User: The target is the type IV secretion system putative lipoprotein VirB7 from Flavobacteriaceae.

Target sequence: MKKIFLLFFSLALLTSCSSDDDGGTSGDDKILGKWFVTEINNTGAFPIEINDCNRQSFIDFKSDFTADSALYAEENGECNVDNSENDDWSSLGDSRYRFVIPFEGIGAQAGRADFNADLTEFIFYPDFLAGQNTNIVFEKR

Starting nanobody, numbered sequentially along the chain: QVQLQESGGGLVQAGGSLRLSCAASGNTDSIKFVGWYRQAPGKEREFVAAIIGTGSTMYADSVKGRFTISRDNAKNTVYLQMNSLKPEDTAVYYCASNGLEYWGQGTQVTVSS

Predicted structure:
């Protein structure tokens, strides 16, 4: 009875070992996972409007500091993947990140990410639009 | 590496025009985004205009309809045509690329009333 109980307690401690496999600093970062671009606010300076097609565009942040992204665009009346890439991302601290924004021709940008409490949304404020108040809404699905 | 060089700044009367140039050299094939920024004395640097790899353009509300950004890929040069200039446009103008990683030295634009 006592020896069996100690074995179960030792097995419960094995679940804490998942915190030991952190080969970098991104193991439990709020940004990890697949996020879709659903809104762009204060778009006066931004050349891209969100539509039913390109709101399928996503970036999938991996714990190894890479990200898979796909850009969806309408061509010949059909919505298809226009481009897909694997690129680096990084945490800059203080809720700031650098990653390739999943839109054509923009490339990697740094900015602040404001996450909601349940980690289903973040709002990205890119540095390259300084003073324009533009933000990009990313949603987890 | 990429190097950026601005030119075309100067003194102009209100209502006048200037054309700025941003000439790129080095690894220019990596250049997709080019942006113009300006900084007036005692103010933060602000976005003016940009052109991206698709050829699409972006403008701050304060310059829309007056400024035009364009690119000549054969010359690796981005232009900012500034029309209907106002005293409020007085600043040092900078071009930047690659997520603001590369910056030019700046060119002074002074608009007198």
């Amino acid at each position: 009875m006592k020896k069996i109980f100690l074995l179960f307690f030792s097995l419960a401690l094995l679940t804490s070992c998942s915190s030991d496999d952190d080969g970098g600093t991104s193991g439990d970062d709020k940004i990890l996972g697949k996020w879709f671009v659903t809104e762009i606010n204060n778009t006066g300076a931004f050349p891209i409007e969100i539509n039913d097609c390109n709101r399928q565009s996503f970036i999938d942040f991996k714990s190894d500091f890479t990200a898979d992204s796909a850009l969806y665009a309408e061509e010949n009346g059909e919505c298809n993947v226009d481009n897909s890439e694997n690129d680096d991302w990084s945490s800059l601290g203080d809720s700031r990140y650098r990653f390739v924004i999943p839109f054509e021709g923009i490339g990697a940008q740094a900015g602040r990410a404001d996450f909601n409490a349940d980690l289903t949304e973040f709002i990205f404020y890119p540095d390259f639009l300084a003073g324009q108040n533009t933000n990009i809404v990313f949603e987890k699905r | 590496q990429v190097q950026l060089q601005e030119s075309g700044g100067g003194l102009v009367q209100a209502g006048g025009s200037l054309r700025l140039s941003c000439a790129a050299s080095g690894n220019t094939d990596s250049i997709k985004f080019v942006g113009w920024y300006r900084q007036a004395p005692g103010k933060e640097r602000e976005f003016v205009a940009a052109i991206i790899g698709t050829g699409s353009t972006m403008y701050a509300d304060s310059v829309k309809g007056r400024f035009t950004i364009s690119r000549d890929n054969a010359k690796n040069t981005v232009y900012l045509q500034m029309n209907s200039l106002k005293p409020e446009d007085t600043a040092v103008y900078y071009c930047a690329s690659n997520g603001l990683e590369y910056w030019g030295q700046g060119t002074q634009v002074t608009v007198s009333s």

All structures here are computed, and every statement about binding rests on those predictions rather than on measurement.

The first step is S56F, in the binder's CDR2. What does it do?

Reply: It gives a better predicted binder. Ser56 rests against the target's Pro47, and Phe56 keeps that partner, although a backbone hydrogen bond between the binder's Gly53 and the target's Gly105 is lost. An aromatic ring probably covers the proline's nonpolar surface better than a small, polar serine can. S56F joins the working design.

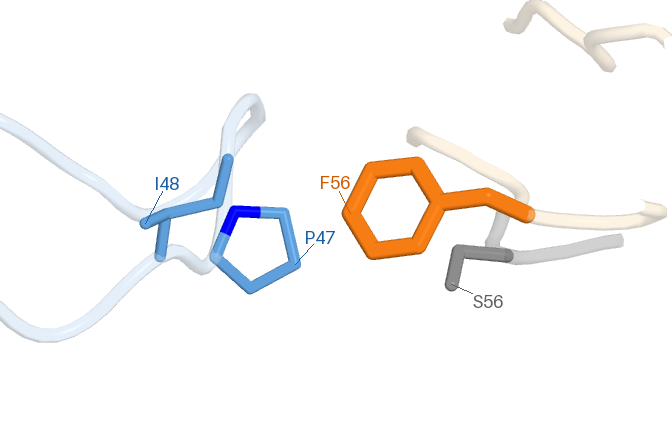
S56F is shown near the target's Pro47 and Ile48, with the old side chain in gray, the new one in orange and target residues in blue. Dashes in these pictures mark polar contacts in a single prediction; some don't hold up in repeat predictions, and the text doesn't count them.

User: What about F33Y, in CDR1?

Reply: This variant is predicted to bind much more weakly. Phe33 lies against the target's Phe128, whereas with tyrosine the model finds no reliable placement for the binder. The only addition is a hydroxyl, so the site may have little tolerance for extra length or polarity. Phe33 stays.

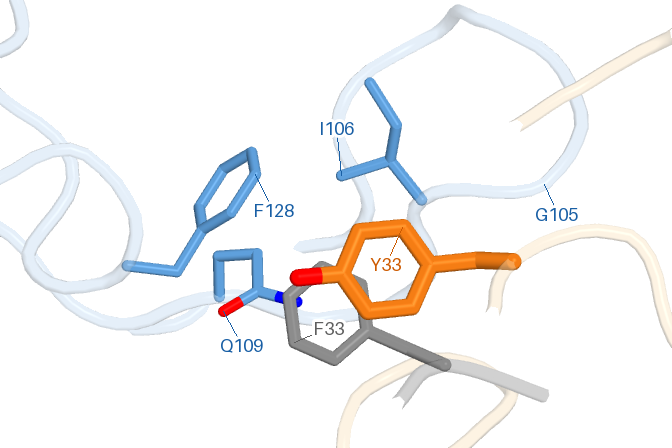
F33Y is shown with the target's Gly105, Ile106, Gln109 and Phe128.

User: How does G99P, in CDR3, compare with the working design?

Reply: It is a poorer predicted binder. Gly99 only grazes the target's Arg98, Ala108 and Gln109, while Pro99 settles against Gln109 and Phe128. Closer contact does not pay off here, perhaps because proline restricts the loop's backbone and removes an amide hydrogen. The substitution is dropped.

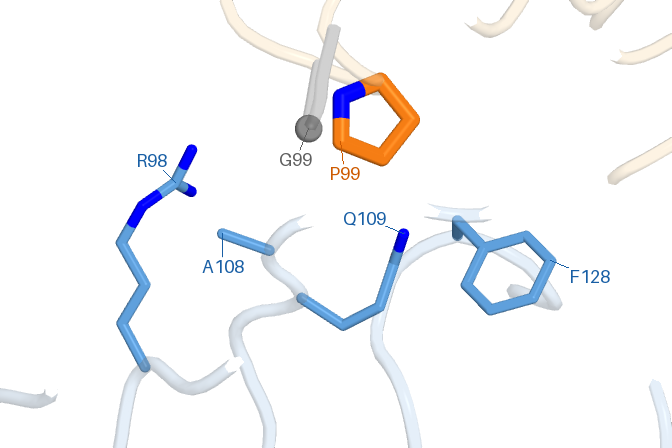
G99P appears beside the target's Arg98, Ala108, Gln109 and Phe128.

User: What happens with F33V?

Reply: The design is predicted to bind more weakly. Val33 still meets the target's Phe128 and also touches Ile106. Backbone hydrogen bonds form from the binder's Gly53 to Gly105 and from its Gly99 to Gln109, while the binder's Phe47 loses the target's Ala45. These gains apparently cannot make up for the loss of a broad ring against Phe128, so phenylalanine remains.

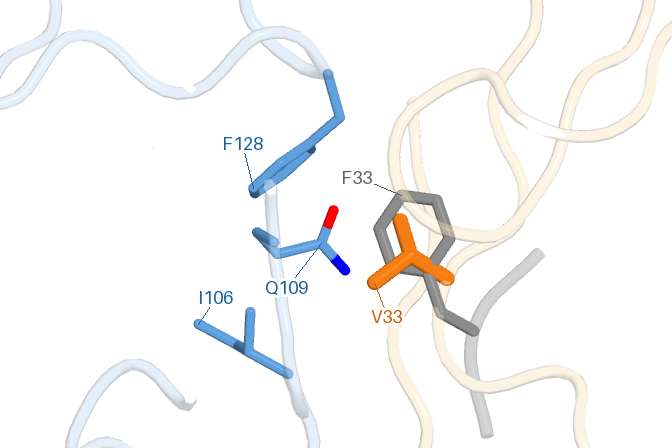
F33V is drawn with the target's Ile106, Gln109 and Phe128.

User: And G99R?

Reply: The result is a far poorer predicted binder. Glycine's light contact with the target's Arg98, Ala108 and Gln109 gives way to a complex that cannot be modelled with confidence. A long, positive side chain might be crowded here or repelled by the target's Arg98, though there is no dependable structure to show it. It is not kept.

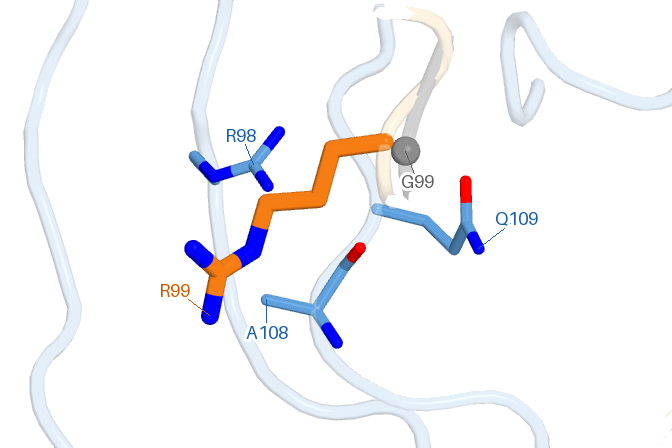
G99R is overlaid on the earlier design's pose, with the target's Arg98, Ala108 and Gln109.

User: What does G99A do at the same position?

Reply: It is predicted to bind more tightly. Ala99 brushes the same target residues as glycine, plus Ala110. Such faint contacts explain little, but a methyl group may steady the loop without the constraint of proline or the bulk and charge of arginine. The working design now carries S56F and G99A.

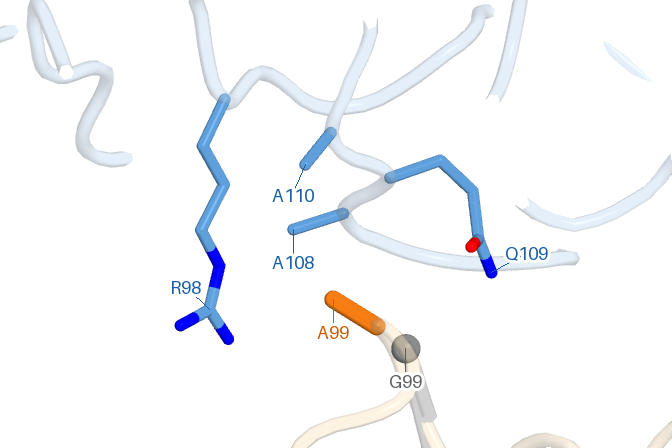
G99A is shown among the target's Arg98, Ala108, Gln109 and Ala110.

User: Next door in CDR3, how does N98R fare?

Reply: Much weaker binding is predicted. The binder's Asn98 makes a backbone hydrogen bond with the target's Gln109, and the arginine holds no consistent contact with the target. The binder's Phe56 picks up the target's Ile48, evidently without compensating. Asparagine may support a loop shape that allows the Gln109 bond, and it is retained.

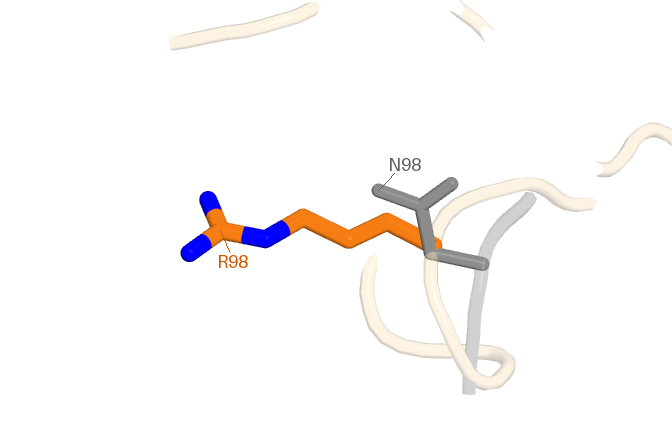
N98R is shown with no target residue near enough to draw.

User: Back in CDR2, what is the effect of F56I?

Reply: This makes a poorer predicted binder. In the current working design, Phe56 spans the target's Pro47 and Glu104. Ile56 reaches only Pro47, and the binder's Thr54 takes up contact with Glu104. Being hydrophobic seems insufficient here, and the ring's reach and flat shape probably matter too. Phe56 stays.

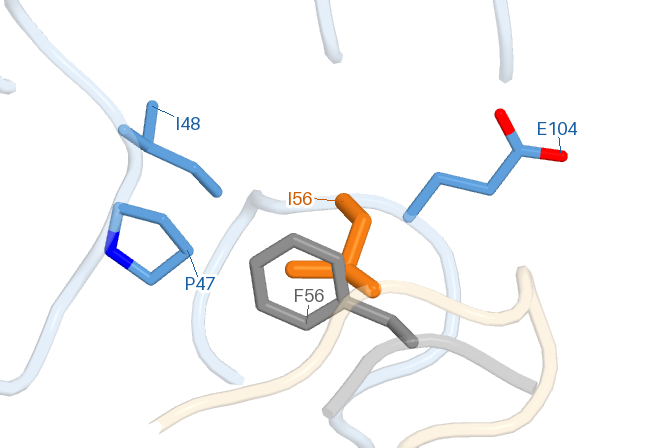
F56I appears with the target's Pro47, Ile48 and Glu104.

User: What comes of L100Y, in CDR3?

Reply: The variant is expected to bind far more weakly. Leu100 nestles against the target's Asp127 and Phe128, but tyrosine leaves the binding arrangement uncertain. Its larger, rigid, hydroxyl-tipped side chain plausibly fits poorly where leucine sits. The working design is unchanged.

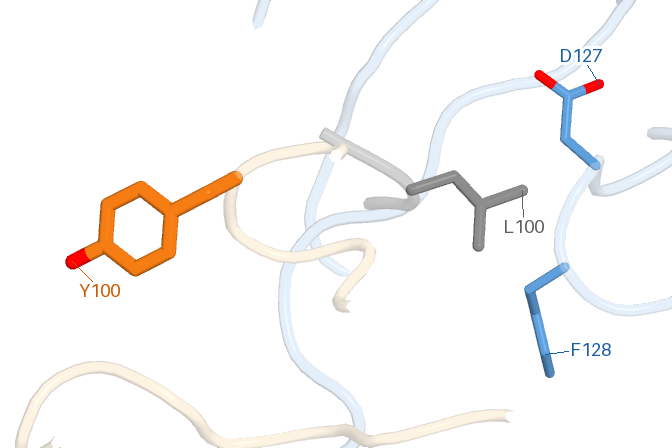
L100Y is superimposed on the earlier design's pose, beside the target's Asp127 and Phe128.

User: And F56Y?

Reply: It is predicted to bind more weakly. Where Phe56 touches the target's Pro47 and Glu104, Tyr56 has no lasting partner. The binder's Thr54, Met58 and Ala99 gain contact with Glu104, Pro47 and Gln109 respectively, without offsetting the loss. The hydroxyl may keep the ring from settling into place, and the substitution is set aside.

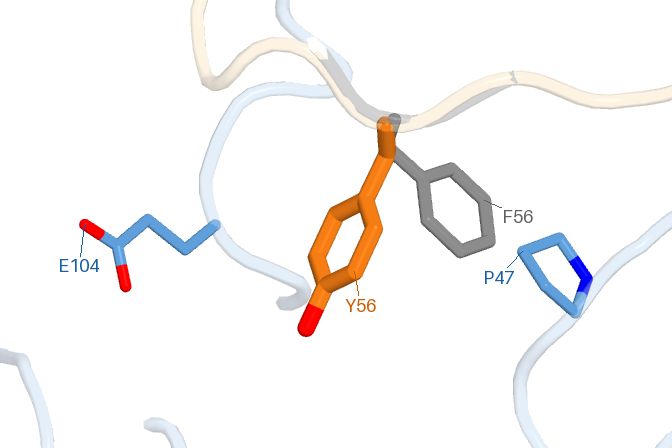
F56Y is drawn near the target's Pro47 and Glu104.

User: How about F56H?

Reply: Histidine gives a poorer predicted binder. It keeps the target's Pro47 but loses Glu104, which the binder's Thr54 now touches. The backbone bond from the binder's Gly53 to Gly105 returns, and its Met58 gains the target's Ala45. Meanwhile, the binder's Phe47 loses both Ala45 and a backbone hydrogen bond with Ala130. A smaller, more polar ring seems a less suitable cover for this patch, so Phe56 remains.

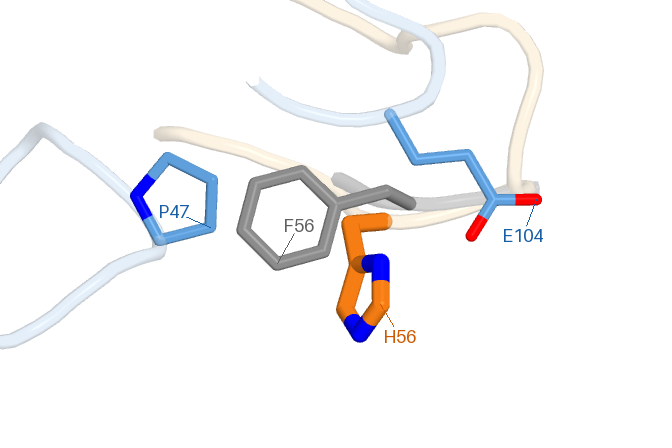
F56H is shown alongside the target's Pro47 and Glu104.

User: What does L100E do?

Reply: It yields a much poorer predicted binder. The nanobody shifts on the target, and Glu100 leaves leucine's partners, Asp127 and Phe128, to skim the target's Lys3. A negative charge is probably unwelcome next to an aspartate and a nonpolar ring. Leu100 is kept.

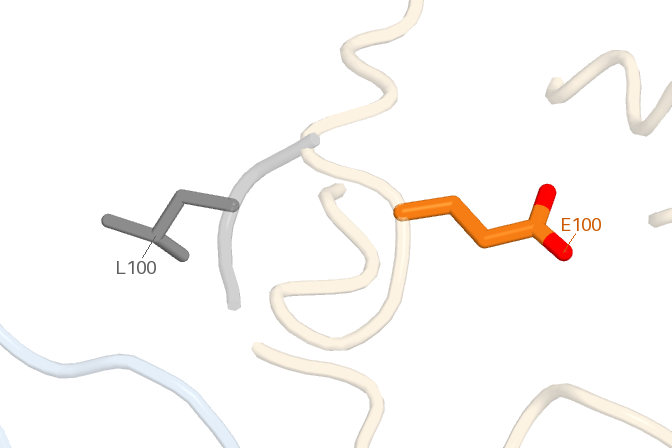
L100E is shown with the old binder laid onto the new pose and no target residue close enough to draw.

User: Returning to CDR1, what about F33N?

Reply: This design is predicted to bind far more weakly. Asn33 touches the target's Phe128 and Ile106 and hydrogen-bonds to the Ile106 backbone, but the binder moves. Its Ala50, Val-like neighbour aside, is not the only residue to find a new partner: Ala50 meets the target's Phe128, Ile52 meets Leu129 and Phe56 meets Phe46. In the binder's framework, Tyr37 no longer leans on Phe128, and Phe47 loses Ala45 and its bond with Ala130. Taken with the tyrosine and valine results, this suggests that a full-sized, nonpolar ring at position 33 helps hold the binder in place. Phe33 stays.

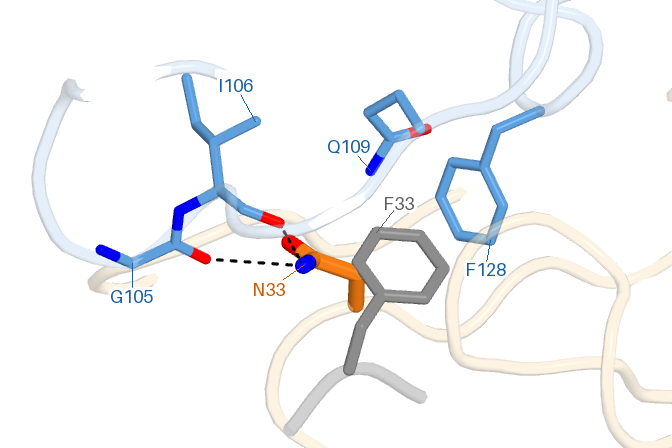
F33N appears with the target's Gly105, Ile106, Gln109 and Phe128.

User: How does L100R turn out?

Reply: It is a far poorer predicted binder. No trustworthy complex emerges once arginine replaces the leucine against the target's Asp127 and Phe128. Arginine could in principle pair with Asp127, but both charges now fare badly here, which suggests that leucine's nonpolar fit is what counts. The substitution is dropped.

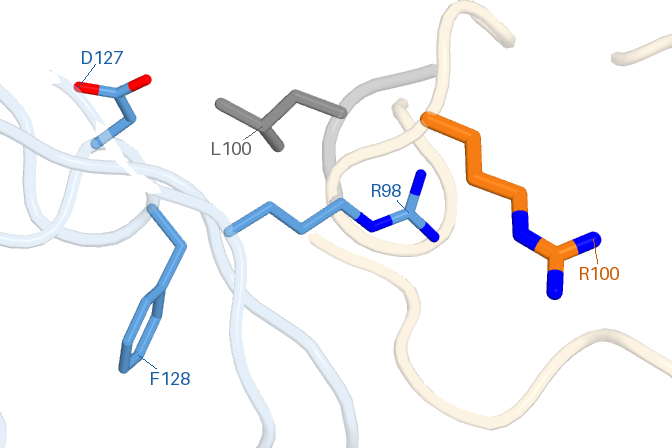
L100R is laid onto the earlier design's pose, with the target's Arg98, Asp127 and Phe128.

User: And L100V?

Reply: Valine is predicted to bind more weakly, though the setback is smaller than with tyrosine, glutamate or arginine. Val100 keeps the target's Phe128 but loses Asp127, while the binder's Ala99 gains firmer contact with Gln109. Valine seems to have suitable chemistry but too little reach, so leucine remains.

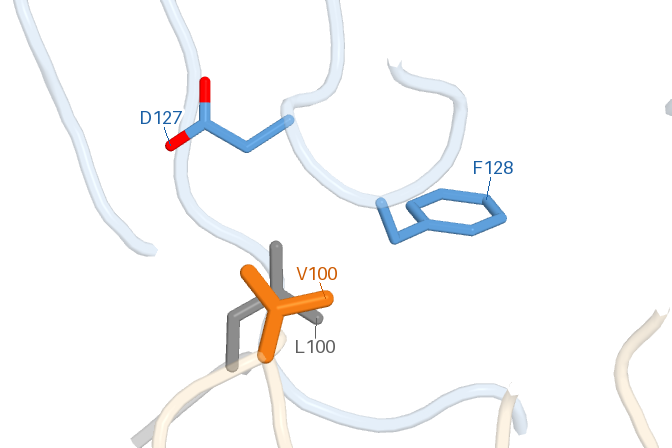
L100V is drawn beside the target's Asp127 and Phe128.

User: What does I52V do, in CDR2?

Reply: It produces a better predicted binder. Ile52 lies against the target's Glu104 and Ile106, whereas Val52 lies against Gly105 and Ile106. The nonpolar contact with Ile106 survives, and the shorter side chain may let CDR2 sit more comfortably against this target loop. I52V enters the working design.

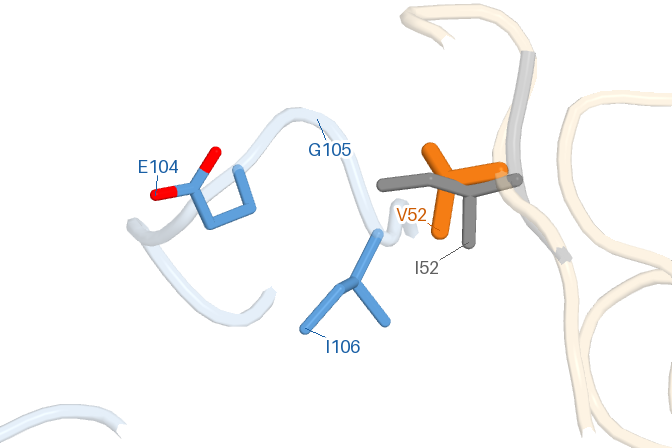
I52V is shown with the target's Glu104, Gly105 and Ile106.

User: Which design is best overall?

Reply: The one combining I52V, S56F and G99A. It is predicted to bind much more tightly than the starting nanobody, and its interface is modelled with confidence.

Final sequence: QVQLQESGGGLVQAGGSLRLSCAASGNTDSIKFVGWYRQAPGKEREFVAAIVGTGFTMYADSVKGRFTISRDNAKNTVYLQMNSLKPEDTAVYYCASNALEYWGQGTQVTVSS

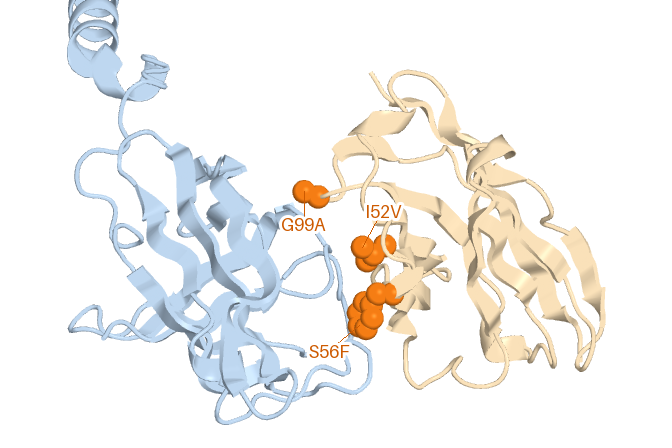
The whole final complex is shown with the target in pale blue, the binder in pale orange and the side chains that differ from the start as orange spheres.

User: So what does this target want from a binder?

Reply: The predictions favor a well-fitted, largely nonpolar surround for the target's Phe128, supplied by the binder's Phe33, Tyr37, Met58 and Leu100. Phenylalanine is preferred at position 33 and leucine at 100. In CDR2, they favor valine at 52 against Gly105 and Ile106, and phenylalanine at 56 across Pro47 and Glu104. In CDR3, they favor keeping Asn98, with its backbone bond to Gln109, followed by a small alanine at 99.

Other binder residues contribute to the modelled interface, although no step tests them. Phe47 lies against the target's Ala45, Leu129 and Gln132 and bonds to the Ala130 backbone. Thr54 and Lys64 hydrogen-bond to the backbones of the target's Glu104 and Gly44 respectively, and Glu101 forms a salt bridge with the target's Arg98.

The predictions disfavor tyrosine at 33, 56 or 100, arginine at 98 through 100, glutamate at 100 and proline at 99. They also disfavor smaller replacements for Phe33, Phe56 and Leu100, even when new contacts appear elsewhere. They reward side chains of the appropriate size, shape and polarity more than added contacts alone.